# A nanobody on the helical face of a VbhA family antitoxin

The surface this nanobody covers is almost entirely helical, with hydrophobic side chains flanked by arginines and glutamates. It belongs to an antitoxin VbhA family protein from Burkholderiaceae, of which the sequence here may be a single domain.

Target sequence: MAKKLNSTERQRELRERFRQADAISRLEGYEPDDFEEAQKERLIVGEITAEEFIAIMAAYAREGALGRMR

Starting nanobody: QVQLQESGGGLVQAGGSLRLSCTYSGQTSGIFAMGWFRQAPGKERETVATIRIGNGRTQYADAVKGRFTISRDNAKDTVYLEMNSLKPEDTAVYYCASFDLDYYDGGFDNWGQGTQVTVSS

Backbone model:
Amino acid sequence: MAKKLNSTERQRELRERFRQADAISRLEGYEPDDFEEAQKERLIVGEITAEEFIAIMAAYAREGALGRMR
Amino acid sequence: QVQLQESGGGLVQAGGSLRLSCTYSGQTSGIFAMGWFRQAPGKERETVATIRIGNGRTQYADAVKGRFTISRDNAKDTVYLEMNSLKPEDTAVYYCASFDLDYYDGGFDNWGQGTQVTVSS
């Protein structure tokens, strides 16, 4: 089922929230890759929820960790 | 609402070690990051360490790098701060806090009551 798009005001709030979230990571030289940036945009427009975003990024990190462990 | 409870504080000799725990519960599915912060008397509260939920990336204040480790138990909704090589300068009230993507209030949204860490020489 298609998700309802977020209002313009809600999208601005989420972009600011992600600016704050990225500041948490930036001191260690972390740069979000294209996959993460795409998922952020999906959350901002309302295609996915915050819970879905976090689950997607956890699965993504797990696949990367499994690759490095091999 | 997210509920946060710190534990593990106490009195320890310089050079010693201590592990703080923070259990979080409630509406936790939107938590992007957890953090440990501290405030010594007469000073502003400062970031000690953060951990991003999901990918596990961590950040540390320069003053604690190499001595403190933040970690998370995925099964227990618990974040730890392992503190080694403690110095009198580490004496402070230590706070756990959460950063939720669904809630906006500038910075970390929810805070525990704090646990006192005192490092004697």

Residues are numbered sequentially along each chain, without an antibody numbering scheme. All structures, and every gain or loss in binding, come from computation and have not been checked by experiment.

In the starting model, the nanobody's CDR3 loop surrounds target Arg17 and reaches a hydrophobic patch formed by Phe18, Ala50, Phe53 and Ile54. CDR1 adjoins that patch, while CDR2 meets target Ile24, Glu28, Tyr30 and Glu36. Each step mutates the current lead, the best design so far, and is compared with it.

## The central helical face

Step 1 combines two CDR3 mutations, Phe99→Trp and Tyr104→Phe. Phe99 lies against target Arg17, Gln20, Ala21 and Ile24, and Tyr104 against target Glu16. The pair is predicted to be severely damaging and is dropped. The variant cannot be placed reliably on the target. The indole may be too large for the space Phe99 fills, but its effect cannot be separated from the loss of the tyrosine hydroxyl.

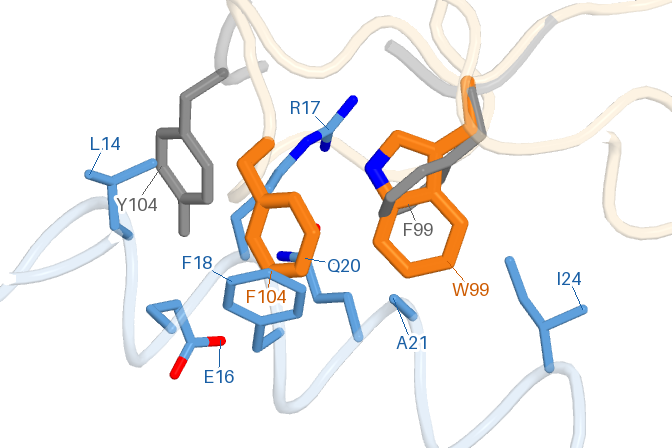
Phe99→Trp and Tyr104→Phe are overlaid on the earlier pose, with old side chains gray, new ones orange and target residues, including Glu16, Arg17 and Ile24, blue. These views use one predicted model apiece and draw its polar contacts as dashes; only those that persist from model to model count as bonds in the text.

Step 2 makes Ser29→Leu in CDR1, where the serine rests against target Glu51. The mutation is predicted to weaken binding, so serine stays. No dependable structure emerges, though a greasy side chain is plausibly a poor neighbor for a carboxylate that needs hydration.

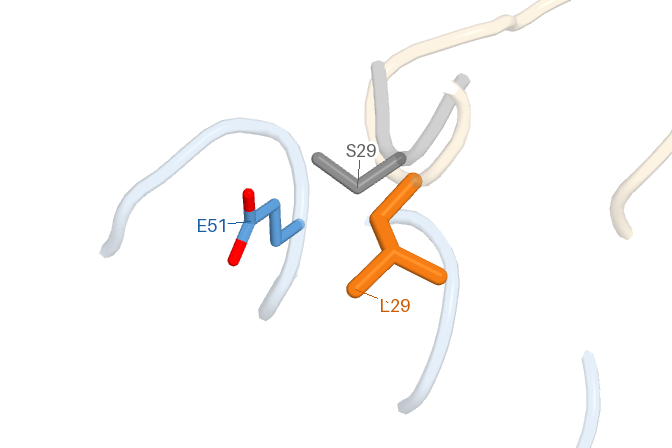
Ser29→Leu is shown beside target Glu51.

In step 3, Thr50→Arg replaces a CDR2 residue in contact with target Ile24. It is predicted to be tolerated, with binding about unchanged, and is not adopted. The arginine still meets Ile24, as binder Ala33 now does too. Its aliphatic stem probably stands in for the threonine methyl group.

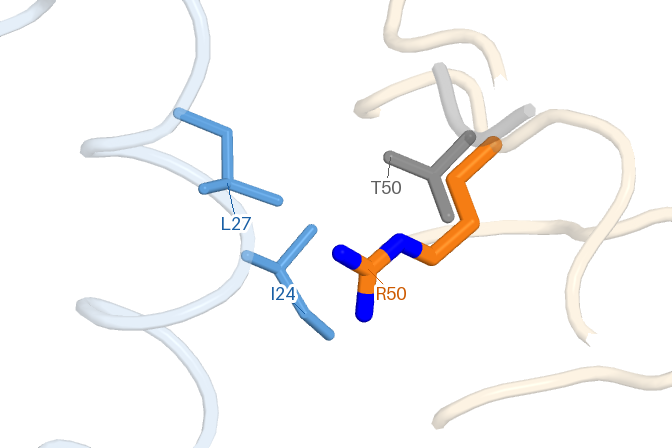
Thr50→Arg appears with target Ile24 and Leu27.

Step 4 pairs Ile53→Gln in CDR2 with Gly107→Leu in CDR3. Ile53 only grazes target Ile54, whereas the Gly107 backbone hydrogen-bonds to target Arg17 and Gln20. Together they are predicted to diminish binding, and neither is kept. The resulting pose is uncertain. A side chain at 107 could disturb the close approach that glycine allows, although the more polar residue at 53 may also contribute.

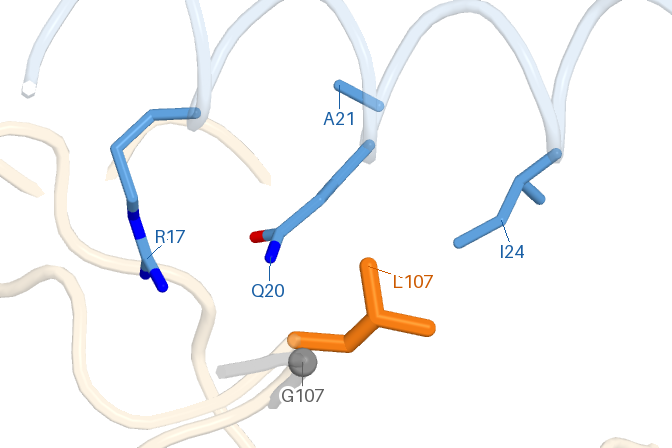
Gly107→Leu is drawn with target Arg17, Gln20, Ala21 and Ile24.

## The charged sites at target Glu36 and Arg17

Step 5 introduces Arg52→Tyr in CDR2, where the arginine forms a salt bridge with target Glu36. This is predicted to weaken binding greatly, and the lead is unchanged. The new contacts cannot be assigned with confidence, but a neutral ring cannot replace an ion pair, which is a likely cause.

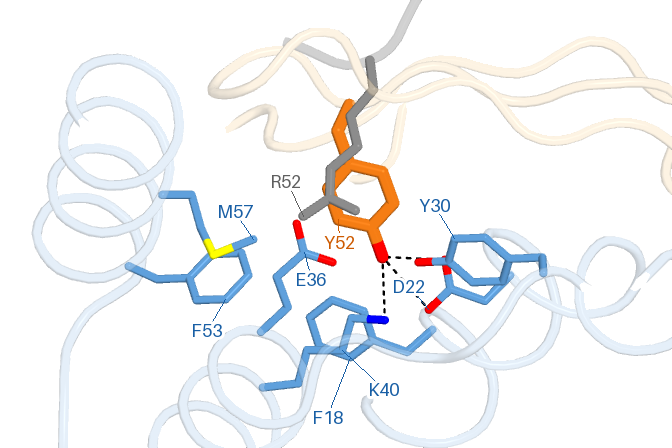
Arg52→Tyr is shown among target residues including Asp22, Tyr30, Glu36 and Phe53.

Step 6 makes Tyr103→Ala in CDR3, at a residue that hydrogen-bonds to target Arg17 through its backbone. The mutation is predicted to be advantageous, and the variant becomes the current lead. Alanine keeps the backbone bond, while the neighboring binder Tyr104 loses its contact with target Glu16. No new contact explains the gain; perhaps the loop settles more easily without the ring.

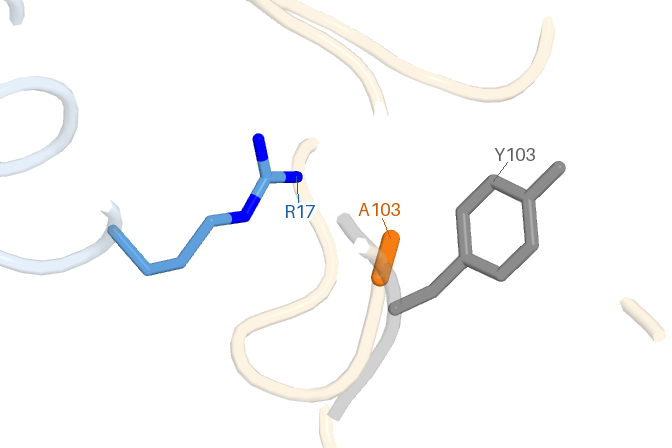
Tyr103→Ala appears next to target Arg17.

Step 7 changes the same position by Ala103→Trp, starting from alanine's backbone bond to target Arg17. Tryptophan is predicted to be highly damaging, and alanine remains. The model offers no trustworthy pose. Still, the order of alanine, then tyrosine, then tryptophan suggests that bulk is a burden where the main chain makes the contact.

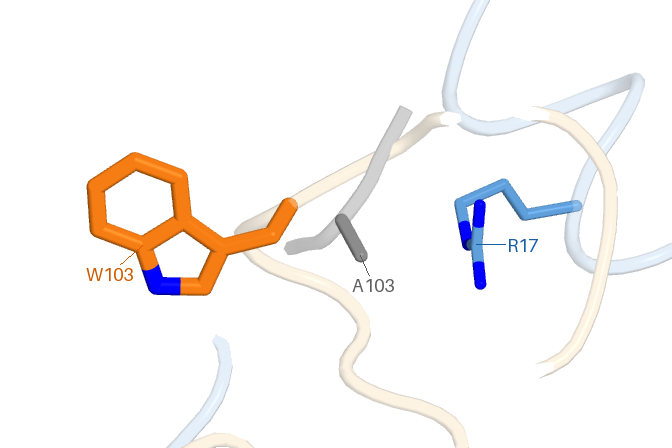
Ala103→Trp is drawn with target Arg17.

Step 8 applies Arg52→Tyr to the lead carrying Ala103, in which Arg52 still pairs with target Glu36. It is again predicted to diminish binding sharply and is discarded. With no reliable complex in either background, the importance of the charge remains an inference, but a consistent one.

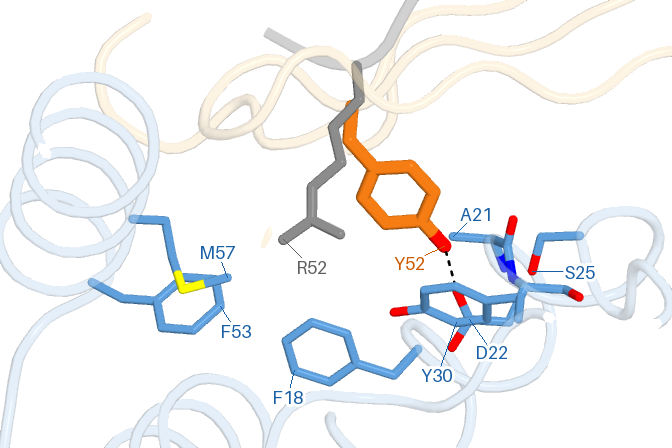
Arg52→Tyr is seen with target residues including Phe18, Asp22, Tyr30 and Met57.

## The rim near target Tyr30 and the hydrophobic patch

In step 9, Thr58→Pro alters a CDR2 residue that only brushes target Leu27. The change is predicted to be damaging, so threonine is retained. Proline makes no persistent target contact, and binder Leu101 loses touch with target Ala50. A salt bridge from framework Lys65 to target Glu28, which comes and goes among these models, reappears. Proline restricts the backbone and lacks an amide hydrogen, so it may shift how the nanobody sits.

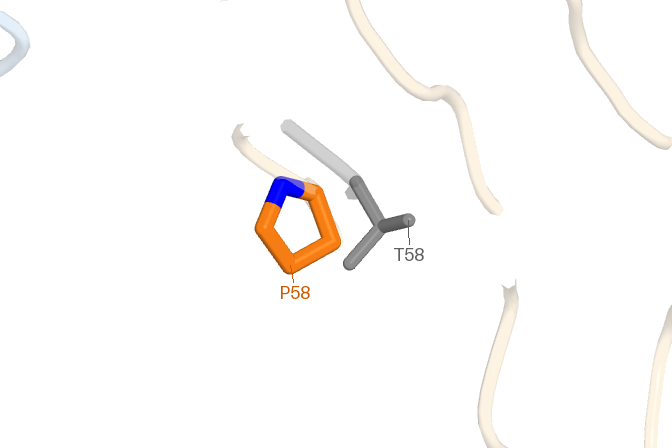
Thr58→Pro is shown with no target residue near enough to draw.

Step 10 makes Phe32→Tyr in CDR1, where the ring nestles against target Ala21 and Phe53. The added hydroxyl is predicted to weaken binding drastically and is not carried forward. No convincing pose results. A hydroxyl in this nonpolar space would probably crowd its neighbors or give up water without finding a hydrogen-bond partner.

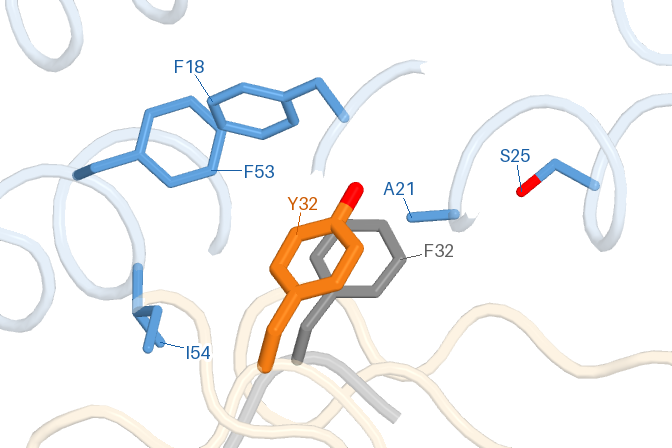
Phe32→Tyr appears with target Phe18, Ala21, Ser25, Phe53 and Ile54.

Step 11 joins Arg57→Asp in CDR2 with Asp109→Ser in CDR3. Arg57 lies against target Tyr30, and Asp109 forms a salt bridge with target Arg17. The combination is predicted to be very damaging and is set aside. Its binding geometry is unresolved. Aspartate lacks arginine's reach toward the ring, and serine lacks the charge to pair with Arg17, so either or both could be responsible.

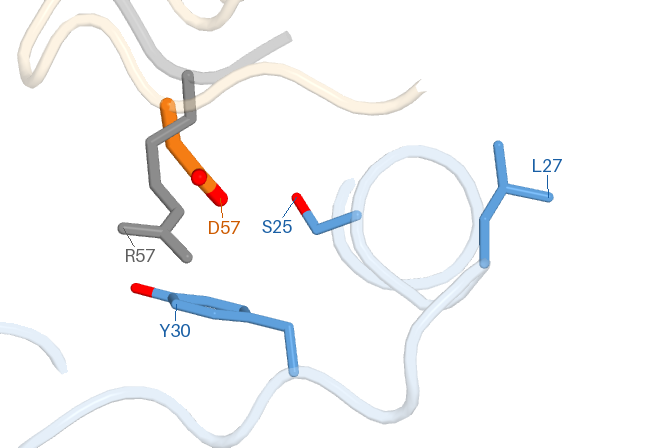
Arg57→Asp is drawn near target Ser25, Leu27 and Tyr30.

Step 12 makes Leu101→Phe and Phe108→Leu, both in CDR3. Leu101 sits among target Phe18, Ala50, Phe53 and Ile54, while Phe108 covers target Ile24. These mutations are predicted to diminish binding greatly, and the lead stands. The variant has no well-defined placement. Both positions stay hydrophobic, which points to shape as the problem, though this step cannot say at which one.

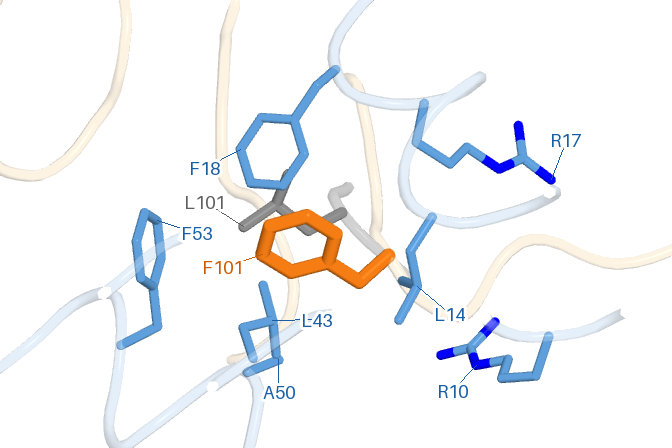
Leu101→Phe is shown with target residues including Leu14, Phe18, Ala50 and Phe53.

## The edges by target Met57, Ile24 and Gln20

Step 13 introduces Asn55→Thr in CDR2, where asparagine makes only glancing contact with target Tyr30 and Ala61. Threonine is predicted to strengthen binding and joins Ala103 in the current lead. It fits against target Met57 and Ala61. Meanwhile target Glu28 gains a hydrogen bond from the backbone of binder Tyr60 and regains its salt bridge with binder Lys65. The threonine methyl group probably suits the nonpolar methionine and alanine better than an amide does.

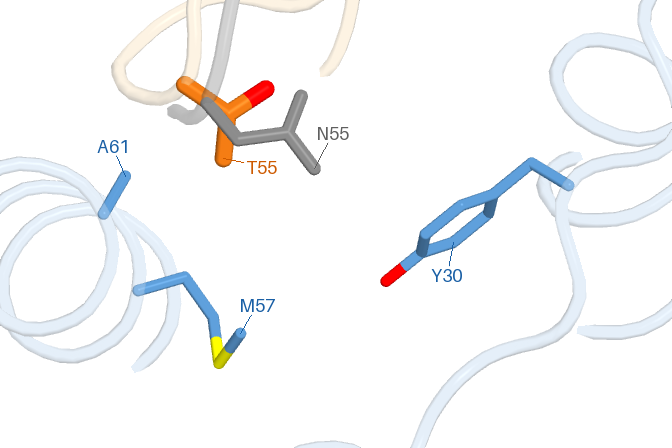
Asn55→Thr appears with target Tyr30, Met57 and Ala61.

Step 14 combines Gly30→Ser in CDR1 with Thr50→Arg. Gly30 lightly touches target Ala50 and Ile54, and Thr50 rests on target Ile24. The pair is predicted to be roughly neutral, so the lead takes neither. Both new residues keep their predecessors' contacts, and the backbone bond from binder Ala103 to target Arg17, another intermittent contact, returns. Together with step 3, this suggests that position 50 has room for a longer side chain but gains nothing from arginine.

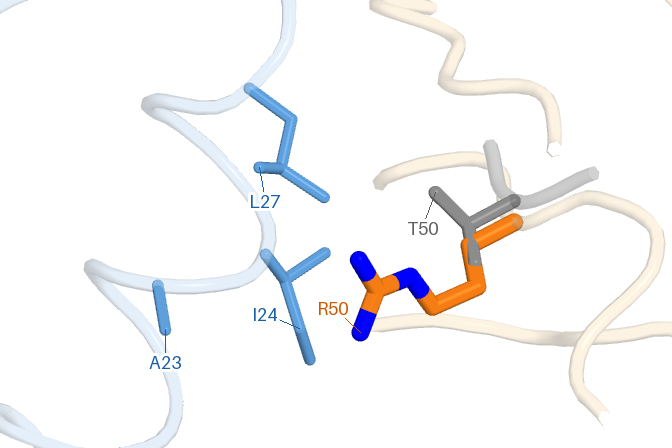
Thr50→Arg is drawn beside target Ala23, Ile24 and Leu27.

In step 15, Asp105→Gly removes the side chain of a CDR3 residue whose backbone bonds to target Arg17. The mutation is predicted to weaken binding, and aspartate is kept. Glycine preserves that bond and binder Ala103 regains its own, but binder Tyr60 loses its bond to target Glu28. The local contacts do not explain the result. Greater loop flexibility, or less negative charge near Arg17, might.

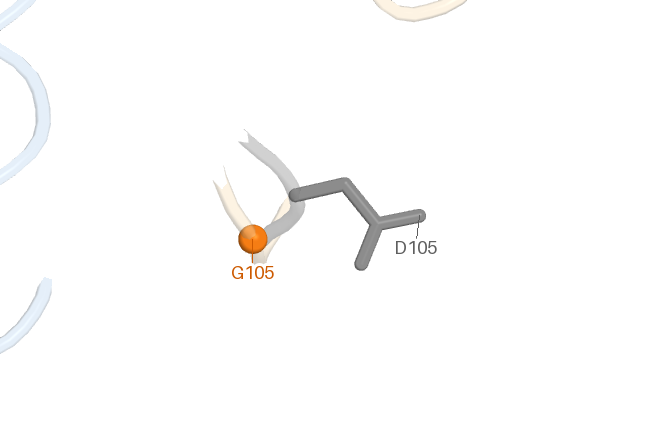
Asp105→Gly is shown without target residues, none being close enough to draw.

## Around target Ala50 and Ile54

Step 16 pairs Gly30→Ser with Gly106→Asn in CDR3. Both glycines lie at the margin of the interface, Gly30 by target Ala50 and Ile54, and Gly106 by target Arg17 and Gln20. The two are predicted to boost binding, and both enter the current lead. Their own contacts remain slight, but the backbone of binder Ala103 bonds to target Arg17, and that of binder Asp105 adds a bond to target Gln20. Replacing glycines may steady the loops in their bound shape, though neither mutation is tested alone.

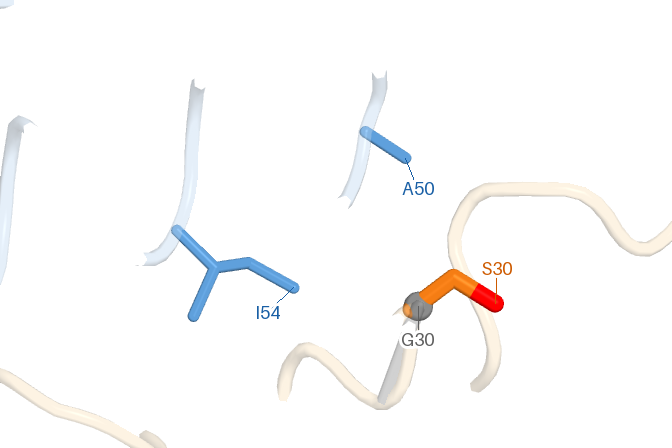
Gly30→Ser appears beside target Ala50 and Ile54.

Step 17 makes Leu101→Tyr at the leucine enclosed by target Phe18, Ala50, Phe53 and Ile54. Tyrosine is predicted to be severely damaging, so leucine stays. No reliable pose is found. A rigid ring with a polar tip probably fits this hollow poorly, and a preference for leucine over aromatic rings would also agree with step 12.

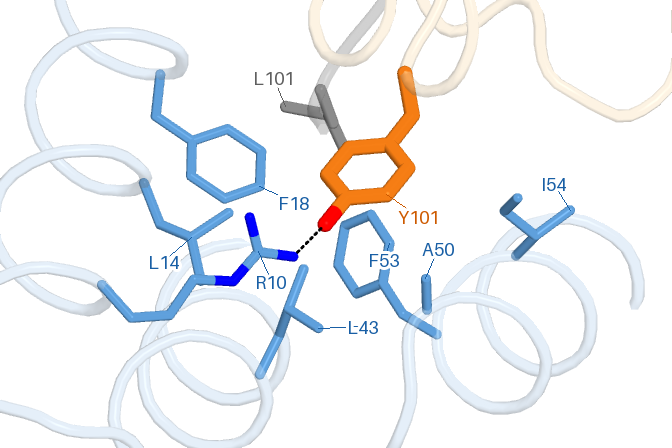
Leu101→Tyr is shown among target residues including Phe18, Ala50, Phe53 and Ile54.

Step 18 introduces Ser30→Ile, where serine skims target Ala50 and Ile54. This is predicted to diminish binding steeply, and serine is retained. The variant's contacts are uncertain. Since glycine and serine are both accommodated, a bulky β-branched residue may crowd the site or strain CDR1, even with hydrophobic neighbors on the target.

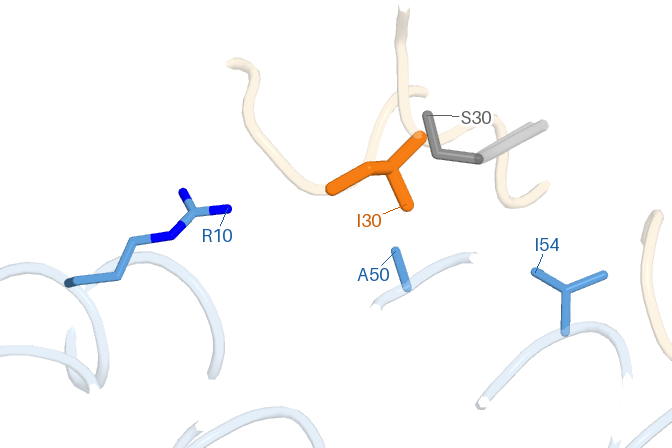
Ser30→Ile is drawn with target Arg10, Ala50 and Ile54.

## The interface as a whole

The best design is the lead from step 16, carrying Gly30→Ser, Asn55→Thr, Tyr103→Ala and Gly106→Asn. Together these mutations are predicted to strengthen binding greatly over the starting nanobody, and the interface is modelled with confidence.

Final nanobody: QVQLQESGGGLVQAGGSLRLSCTYSGQTSSIFAMGWFRQAPGKERETVATIRIGTGRTQYADAVKGRFTISRDNAKDTVYLEMNSLKPEDTAVYYCASFDLDAYDNGFDNWGQGTQVTVSS

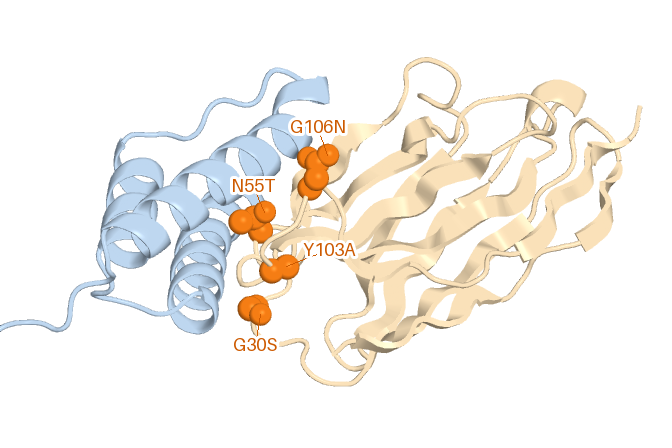
The final complex is shown with the target pale blue, the nanobody pale orange and the side chains that differ from the start as orange spheres.

The predictions favor a closely fitted hydrophobic center. Binder Leu101 fills the hollow by target Phe18 and Phe53, binder Phe32 meets target Ala21 and Phe53, and binder Phe99 and Phe108 cover target Ile24. At the edge, a small, partly nonpolar threonine at binder position 55 extends the packing to target Met57 and Ala61.

Around that center, the models favor complementary charges: binder Arg52 and Lys65 opposite target Glu36 and Glu28, and binder Asp102 and Asp109 opposite target Arg10 and Arg17. They also favor a CDR3 that offers its backbone to target Arg17 and Gln20, with alanine at 103, aspartate at 105 and probably glycine at 107. Ser30 and Asn106 are supported as a pair, while position 50 accepts either threonine or arginine.

The predictions argue against tyrosine at binder positions 32, 52 and 101, bulky side chains at 29, 30 and 103, proline at 58 and glycine at 105. On this surface, matching size and preserving charge pairs and backbone hydrogen bonds are expected to do more for binding than adding hydrophobic bulk.